# Mutating a helical minibinder against a sensor histidine kinase

A histidine was the only aromatic residue in this site, on a largely helical surface rich in leucines and charged side chains. The target was a sensor histidine kinase from Pseudoroseomonas, possibly just one domain of it.

Target sequence: MLGRLAASVAHEVRNPLAGMLTALETTRRFGDDPAARERALDLVERGLRQIEAVVRSTLATHRQDGERRPVSAEDLEDLRLLVMPEARRGEVCLGWRVALPEPFPTDALRLRQLLLNLLLNAVAATPAGREVRLQVTRPAEGLLVASIEDEAGGLPPEAEQRLSGGEASGVAGGLGLEIAAQLAASLGARISVEAAPRGSRITLHLPARAEETP

Starting minibinder, 93 residues: SEEERKRIREAYIEFVKDLKDQLRALGEIIENGEDPDEKLEEFYEAIKEALSKNGNYEDIYKIKKRILKRLFRLGYLIFILAPFLKEEEKRRR

This is the structural model for those sequences.
């Protein structure tokens, strides 16, 4: 049950959520005072950061517990459902080709997060009327290859360096790519970036995790 | 001007109403997700609709976008956790 982020997580989220609702209610009458508006919305933003921190901590704990779940075609369809509304809003055509007939042994949580970060970044960078395409294949036993091709005019050099594991100066708009590089490293995956006709192609080479007998 | 201040106040009140609705939806997803995948999709669409509303008042629009993008990220993180939490719940029952 998703509404169950674990009982302790739900409990820790209640207070920040209630506080934000109360702050919004008490400040509604000061809508024409810019300073009061800013203070109220800063309180809301701090509450959202607290909730985000709780959710991220739960996610990190789940990864550290080493919970294993192979990635399935259903996981990838869930990604499509999440990305499609964003693509429609930006008038970006979304191509989707997934050849994953059997679950692939990997950390499905980290892979879903990695692909989502890459897909949302590609859609946000792609002009209206152009395309973002995901292709997932298994070209060999023990290997999954996922590629995201966009028509966004190419990645900035700093973005390419972040995906390759290097450190880049400046970070405007690169947060999702930094997370993607860290997730790829934790999966044992390699990321390569190539030029494409009107943009770039990011390719993830993901080895299967060794399966342990009983 | 006083007419511009009235329009800013009305835009702020509308944003506060939208934001309260989104915060309540988030709370419902966290506490009562009987059909969590459907509720997450509804939450996501509501956030995108709120983000598509442009205000003519730059300061409110910037704050609106920043906050709604955080709600979007929260929905994304919950979406990633959903399959694992469903599995964990079944194992612990």
């Amino acid at each position: 049950m998703l509404g169950r982020l674990a009982a302790s997580v739900a409990h820790e989220v209640r207070n920040p959520l209630a506080g934000m609702l109360t702050a919004l209610e008490t400040t509604r009458r000061f809508g024409d005072d810019p300073a009061a508006r800013e203070r109220a919305l800063d309180l809301v933003e701090r509450g959202l950061r607290q909730i985000e921190a709780v959710v991220r901590s739960t996610l990190a704990t789940h990864r550290q517990d080493g919970e294993r779940r192979p990635v399935s075609a259903e996981d990838l369809e869930d990604l499509r459902l999440l990305v499609m509304p964003e693509a429609r809003r930006g008038e970006v055509c979304l191509g989707w080709r997934v050849a994953l007939p059997e679950p692939f042994p990997t950390d499905a949580l980290r892979l879903r997060q990695l692909l989502l970060n890459l897909l949302l970044n590609a859609v946000a960078a792609t002009p209206a009327g152009r395309e973002v395409r995901l292709q997932v294949t298994r070209p060999a036993e023990g290997l999954l290859v996922a590629s995201i091709e966009d028509e966004a005019g190419g990645l900035p050099p700093e973005a390419e360096q972040r995906l390759s594991g290097g450190e880049a100066s400046g970070v405007a708009g690169g947060l999702g790519l930094e997370i993607a590089a860290q997730l790829a490293a934790s999966l044992g995956a390699r990321i390569s970036v190539e030029a494409a006709p009107r943009g770039s192609r990011i390719t993830l080479h993901l080895p299967a995790r060794a399966e342990e007998t009983p | 001007s006083e007419e511009e201040r009235k329009r800013i106040r009305e835009a702020y009140i509308e944003f506060v109403k939208d934001l309260k609705d989104q915060l309540r939806a988030l709370g419902e997803i966290i506490e009562n997700g009987e059909d969590p995948d459907e509720k997450l999709e509804e939450f996501y669409e509501a956030i995108k609709e709120a983000l598509s509303k442009n205000g003519n008042y730059e300061d409110i629009y910037k704050i609106k976008k920043r906050i709604l993008k955080r709600l979007f990220r929260l929905g994304y993180l919950i979406f990633i956790l959903a399959p694992f939490l469903k599995e964990e719940e079944k194992r612990r029952r």

All structures and outcomes here came from comparing computed models of the complex, and nothing was measured. Each candidate carried mutations in the binder and was judged against the parent sequence, meaning the best design up to that point.

## Candidate 1: K20I

Binder K20, in helix 1, lay against target L21 and L24 and formed a salt bridge with target E25, close to the like-charged R28. Checked in silico, K20I looked like a downgrade and was dropped. No reliable pose emerged, so the lost salt bridge was only a possible cause in this sequence background.

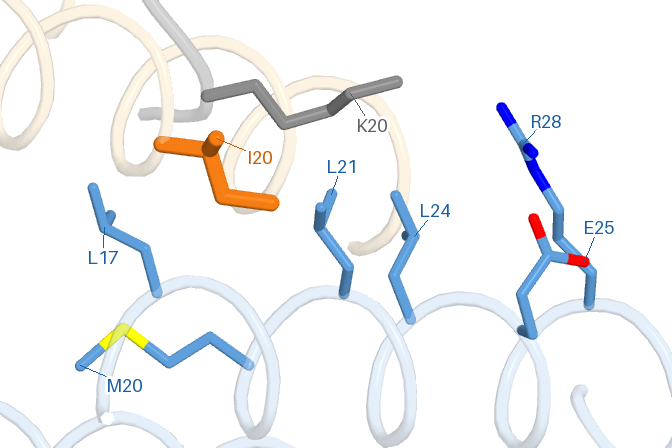
K20I near target L21, L24, E25 and R28, with the old side chain gray, the new one orange and target residues blue. These views use one predicted model apiece and draw its polar contacts as dashes; only those that persist from model to model count as bonds in the text.

## Candidate 2: R9L/F15M/P83V

In helix 1, binder R9 touched target G31 and paired with D32, while F15 met target L41. P83, in helix 3, contacted target R112. Built from the parent sequence, this variant was predicted to be the weaker binder and was discarded. Its placement was uncertain, and no single mutation could be blamed.

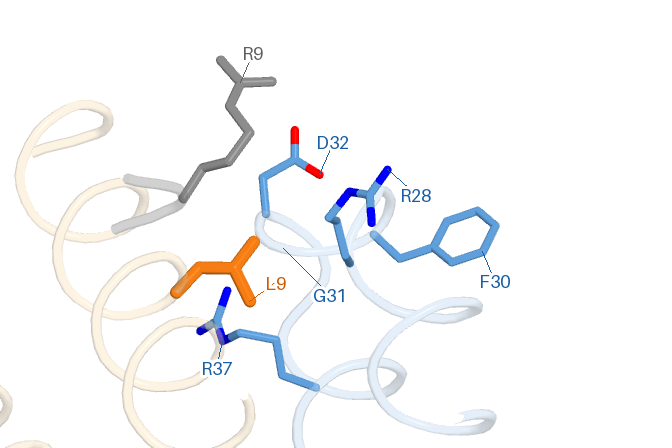
R9L laid onto the earlier pose, near target G31, D32 and R37.

## Candidate 3: I13R/G33P

Binder I13, in helix 1, grazed target R28, and loop residue G33 brushed target L2 and G3. The variant looked like a better binder than the parent sequence in the model, and both mutations were kept.

The pose shifted, adding contacts such as binder I80 against target L59 and losing others. R13 sat near the like-charged target R28 and P33 had no consistent partner, so their own contacts did not explain the gain. Proline may have stiffened the loop, but it was not tested alone.

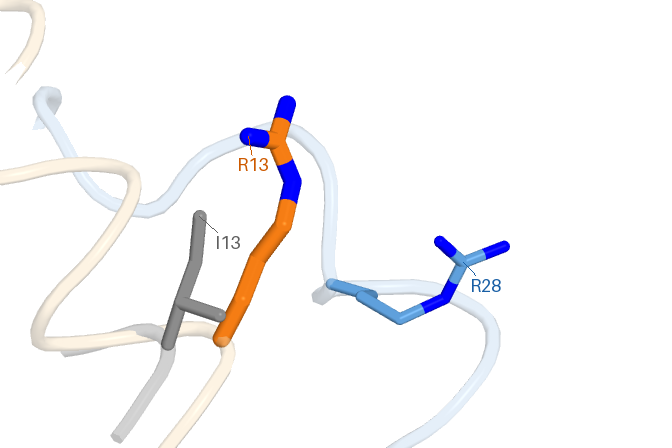
I13R beside target R28.

## Candidate 4: L23F/I30E

Both positions lay in helix 1, with L23 against target L17, M20 and L21, and I30 against target V9, A10 and V13. When introduced into this binder, the pair severely impaired predicted binding and was rejected. The complex could not be modelled with confidence. A bulky ring may have crowded the first hydrophobic patch, or a carboxylate may have been costly to bury in the second.

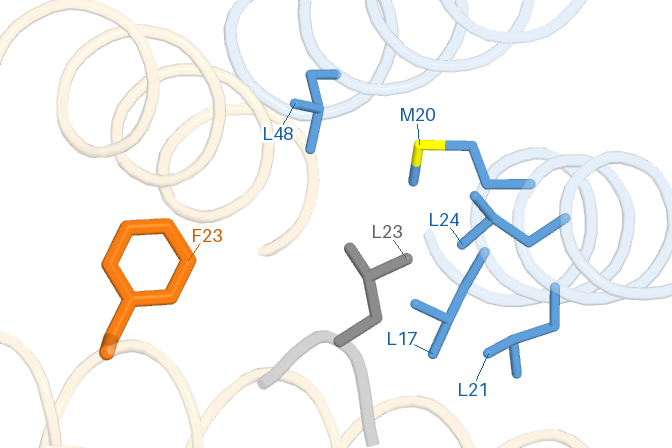
L23F laid onto the earlier pose, among target L17, M20, L21 and L24.

## Candidate 5: I63P

Binder I63, in helix 3, rested on target L41. In the computational screen, I63P was predicted to strengthen binding, and it joined the parent sequence. Proline kept the same partner, while binder R5 lost its contact with target D32. The contacts offered no explanation, and since proline usually strains a helix, I would not generalize from this.

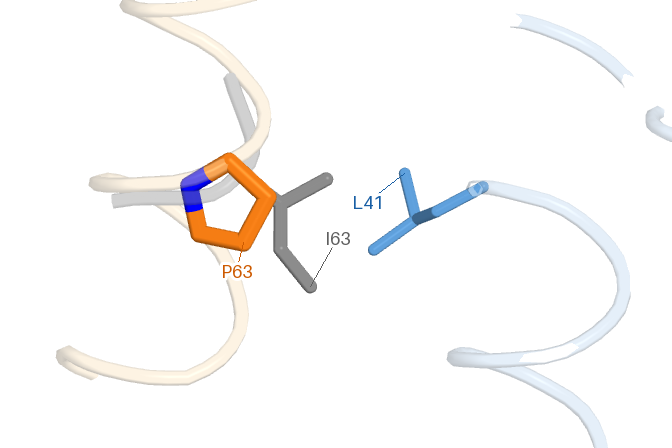
I63P beside target L41, with the old binder laid onto the new pose.

## Candidate 6: E31A/F72Y

Binder E31, in helix 1, formed a salt bridge with target R14, and F72, in helix 3, touched target L175. Checked in silico, the pair looked like a wash and was not kept. A31 had no lasting contact, while Y72 hydrogen-bonded to target E86. Either the changes offset each other or neither mattered much.

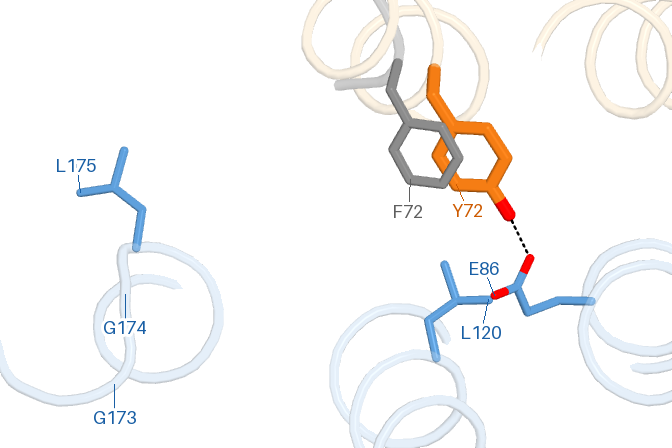
F72Y near target E86, L120 and L175.

## Candidate 7: F79L

Binder F79, in helix 3, leaned on target L82. The F79L variant was computed to bind neither more strongly nor more weakly than the parent sequence, which stayed. Leucine only skimmed target L116, suggesting that the ring's contact had contributed little.

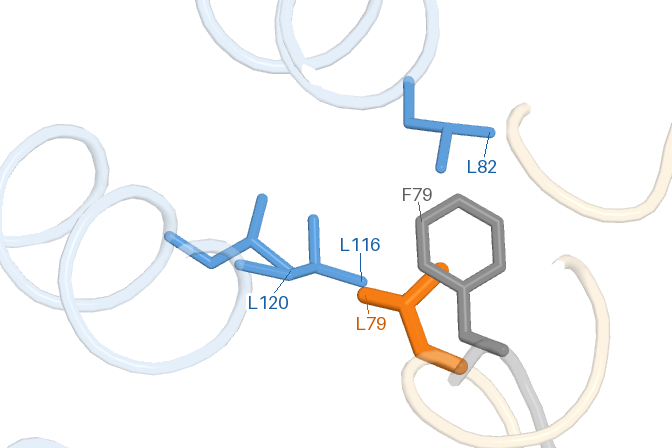
F79L near target L82, L116 and L120.

## Candidate 8: K20I/F84L

Binder K20 still touched target L21 and L24 and paired with E25. F84, in helix 3, contacted target R69, A108, L109 and R112. As modelled, the variant looked like a better binder than the parent sequence and replaced it.

I20 lay against target L21, L24 and E25, binder R24 took over the salt bridge to E25, and L84 retained only target L109. Isoleucine plausibly suited the leucine patch once a neighbor paired with the acid. However, K20I alone had fared worse in the starting design, so the gain may have depended on F84L or the intervening mutations.

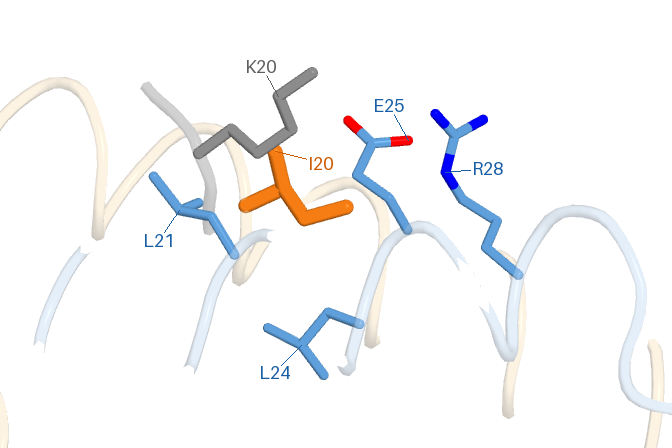
K20I beside target L21, L24, E25 and R28.

## Candidate 9: E31A/L77V/L84M

Binder E31 paired with target R14. In helix 3, L77 reached target E52, V55, R56 and L59, and L84 touched target L109. Introduced together, these mutations impaired predicted binding and were dropped.

The binder shifted, with V77 now meeting target L175 and I179. A31 had no stable partner, and M84 only grazed target L109 and Q113. The shorter, β-branched valine may have fitted leucine's place poorly, though its effect was not isolated.

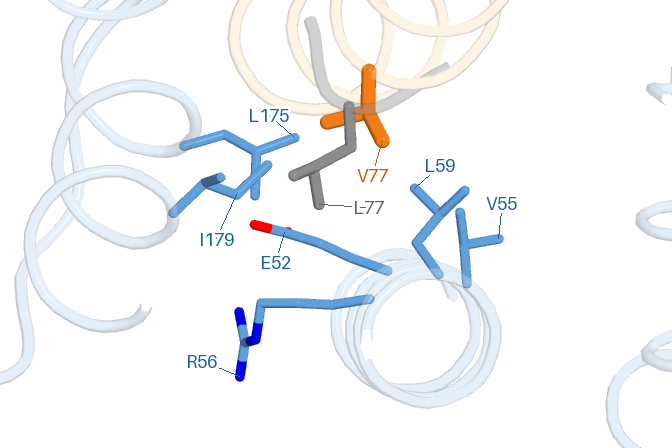
L77V with target V55, L59, L175 and I179.

## Candidate 10: L77V/L85A

Binder L77 spanned target E52, V55, R56 and L59, and L85, further along helix 3, touched target L5 and H62. In the screen, the pair was predicted to weaken binding, so the parent sequence stayed. The pose moved, V77 met target V55, L59 and L175, and A85 lost contact. A second setback involving valine hinted that position 77 needed leucine's reach, although L85A could also have been responsible.

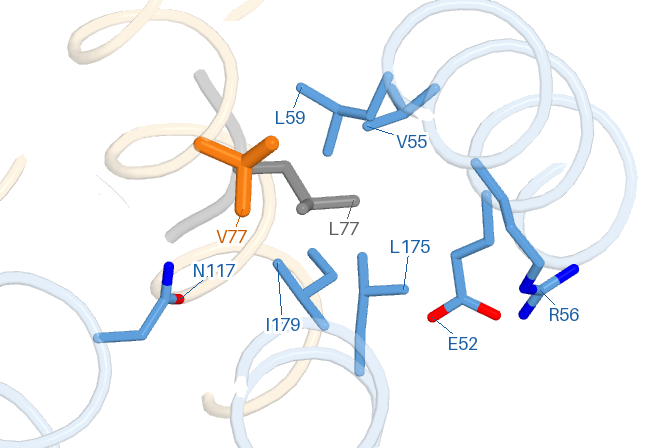
L77V among target E52, V55, R56, L59 and L175.

## Candidate 11: Y12D/E41W

Binder Y12, in helix 1, hydrogen-bonded to target T27 and also lay against R37 and L41. E41, in helix 2, paired with target R89 near the like-charged E86. Checked in silico, this looked like a downgrade and was set aside.

In a shifted pose, D12 formed a salt bridge with target R37 and W41 touched target P85. These contacts apparently did not make up for tyrosine's ring and hydroxyl, the old salt bridge, or both.

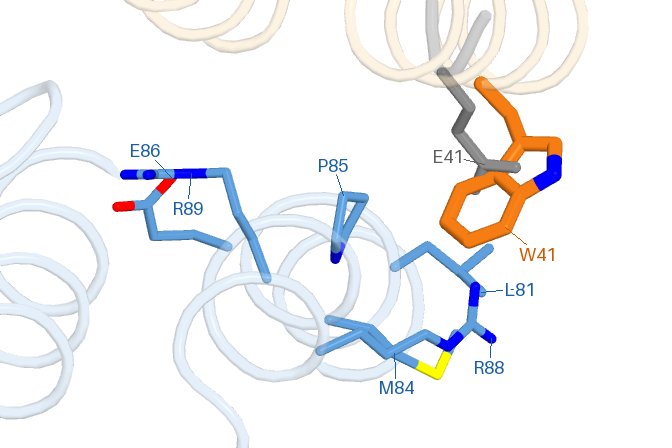
E41W near target P85, E86 and R89.

## Candidate 12: R9L

Binder R9 lay against target D32 and formed a salt bridge with it. Built from the parent sequence, R9L was predicted to be the stronger binder and was carried forward.

Leucine covered target G31 and D32. Elsewhere, binder I67 gained a contact with target E45, while R70 lost its salt bridge to that residue. Exposed ion pairs often contribute little, so compact packing at position 9 may have been worth more. Candidate 2's result therefore probably reflected its other mutations or its background.

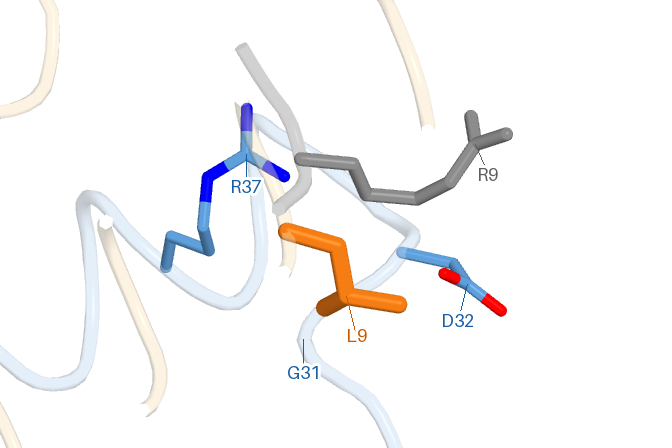
R9L beside target G31, D32 and R37.

## Candidate 13: F79Y

Binder F79 now touched target L82 and L116. In the model, F79Y looked like neither a better nor a worse binder and was not adopted. Tyrosine met target L120 instead. Together with F79L, this suggested a tolerant position.

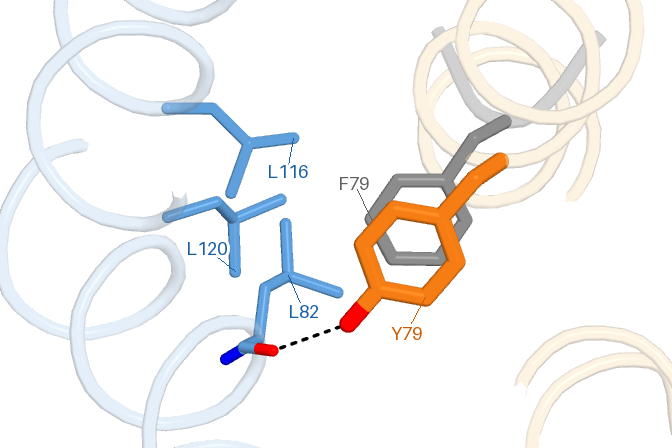
F79Y near target L82, L116 and L120.

## Candidate 14: I30V/L40Y

Binder I30 sat on target V9, A10 and V13, whereas L40, in helix 2, had no regular target contact. Once introduced, the pair greatly impaired modelled binding and was rejected. There was no trustworthy pose to inspect. Valine may have underfilled the hydrophobic patch, or tyrosine may have disturbed the binder's own fold.

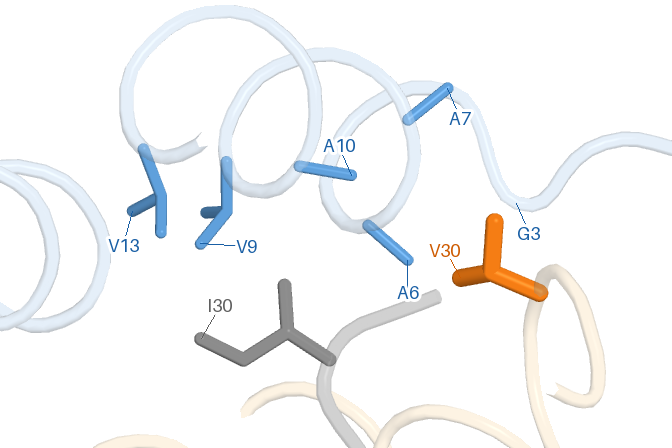
I30V laid onto the earlier pose, near target V9, A10 and V13.

## Candidate 15: R66Y/E89K

In helix 3, binder R66 formed a salt bridge with target E45, and E89 lightly brushed target L2 and G3. The screen predicted weaker binding, and neither mutation was kept. Y66 still touched target E45 but could not pair with its charge, K89 found no consistent partner, and binder I67 lost contact with target E45. Losing the ion pair was a plausible but unproven cause.

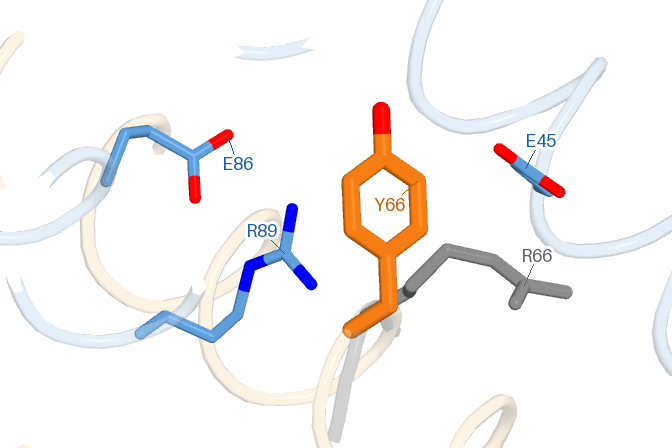
R66Y near target E45, E86 and R89, with the old binder laid onto the new pose.

## Candidate 16: L9A/L74A

Binder L9 covered target G31 and D32, and L74, in helix 3, lay on target I51 and E52. Checked in silico, the pair looked like a downgrade and was discarded. A9 scarcely reached target D32 and R37, and A74 only grazed its former partners. Reduced packing at either position could have accounted for this.

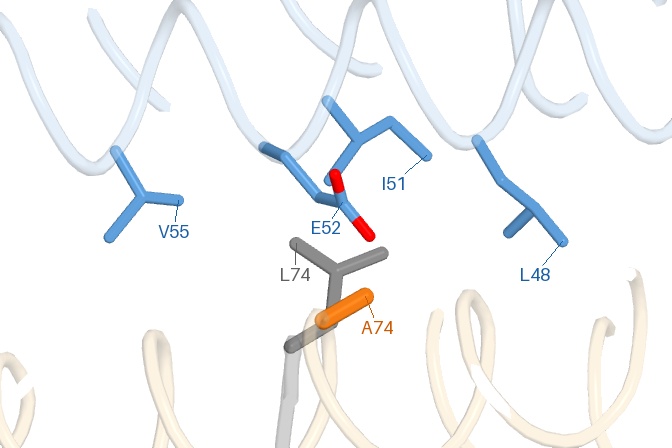
L74A near target L48, I51, E52 and V55.

## Candidate 17: L71G

Binder L71, in helix 3, pressed against target L48. The L71G variant was predicted to be a far weaker binder than the parent sequence, which was retained. No dependable pose resulted. Glycine removes the side chain and favors helix unwinding, so both packing and helix stability probably suffered.

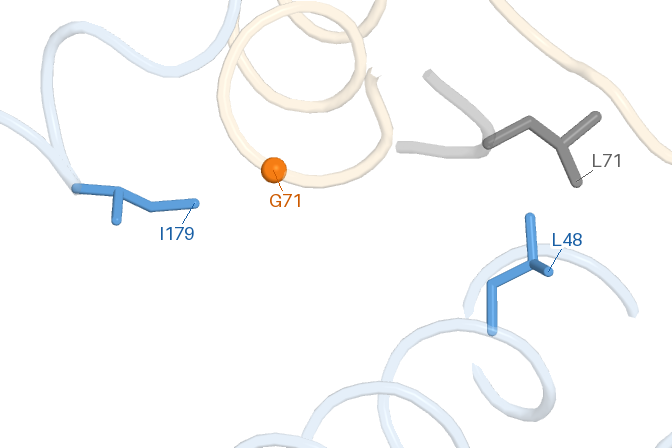
L71G laid onto the earlier pose, near target L48 and I179.

## Candidate 18: R70K/F72A/L85E

All three positions lay in helix 3. Binder R70 touched target L48 and the like-charged R49 and paired with E52. F72 touched target L175, and L85 touched target L5 and A6. In the screen, the combination was predicted to strengthen binding and was kept.

K70 stayed on target L48, near R49, without the salt bridge, and A72 merely brushed target V171. E85 kept target L5 and hydrogen-bonded to H62, while binder E89 gained target M1. That hydrogen bond may have helped, but no mutation could be credited separately.

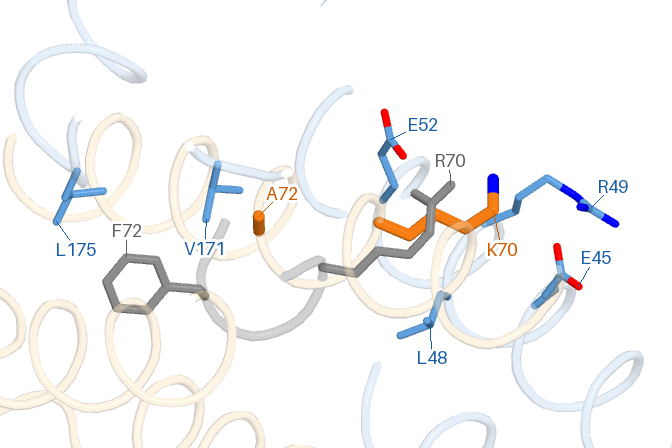
R70K/F72A with target L48, R49, E52, V171 and L175.

## The resulting design

Candidate 18 was the best overall, carrying R9L/I13R/K20I/G33P/I63P/R70K/F72A/F84L/L85E. It was predicted to bind far better than the starting design, with a confidently modelled interface.

Final sequence: SEEERKRILEAYREFVKDLIDQLRALGEIIENPEDPDEKLEEFYEAIKEALSKNGNYEDIYKPKKRILKKLARLGYLIFILAPLEKEEEKRRR

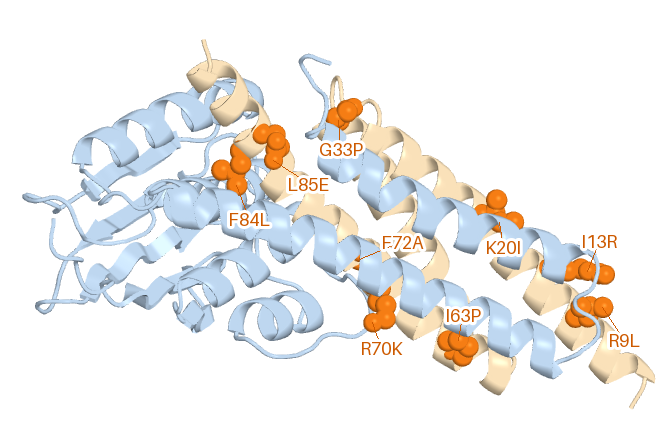
The whole final complex, with the target pale blue, the binder pale orange and side chains that differ from the start as orange spheres.

## What this target wanted from a binder

The predictions favored aliphatic side chains along binder helices 1 and 3. In helix 1, I20, L23 and I30 covered the target's hydrophobic stripe from L5 to L24, and leucine beat arginine at position 9, beside target G31. In helix 3, L71, L74 and L77 followed the target from L48 to L59. Of these positions, only 9 and 71 had clear support from single mutations.

Around that core, the favored design placed polar partners: binder Y12 with target T27, R24 with target E25, R66 with target E45, and E85 with target H62. Binder position 79 accepted phenylalanine, leucine or tyrosine about equally.

The predictions argued most strongly against glycine at binder position 71 and against the combinations that altered L23 or I30. They also disfavored combinations that shortened binder L74 or L77, or replaced Y12 or R66.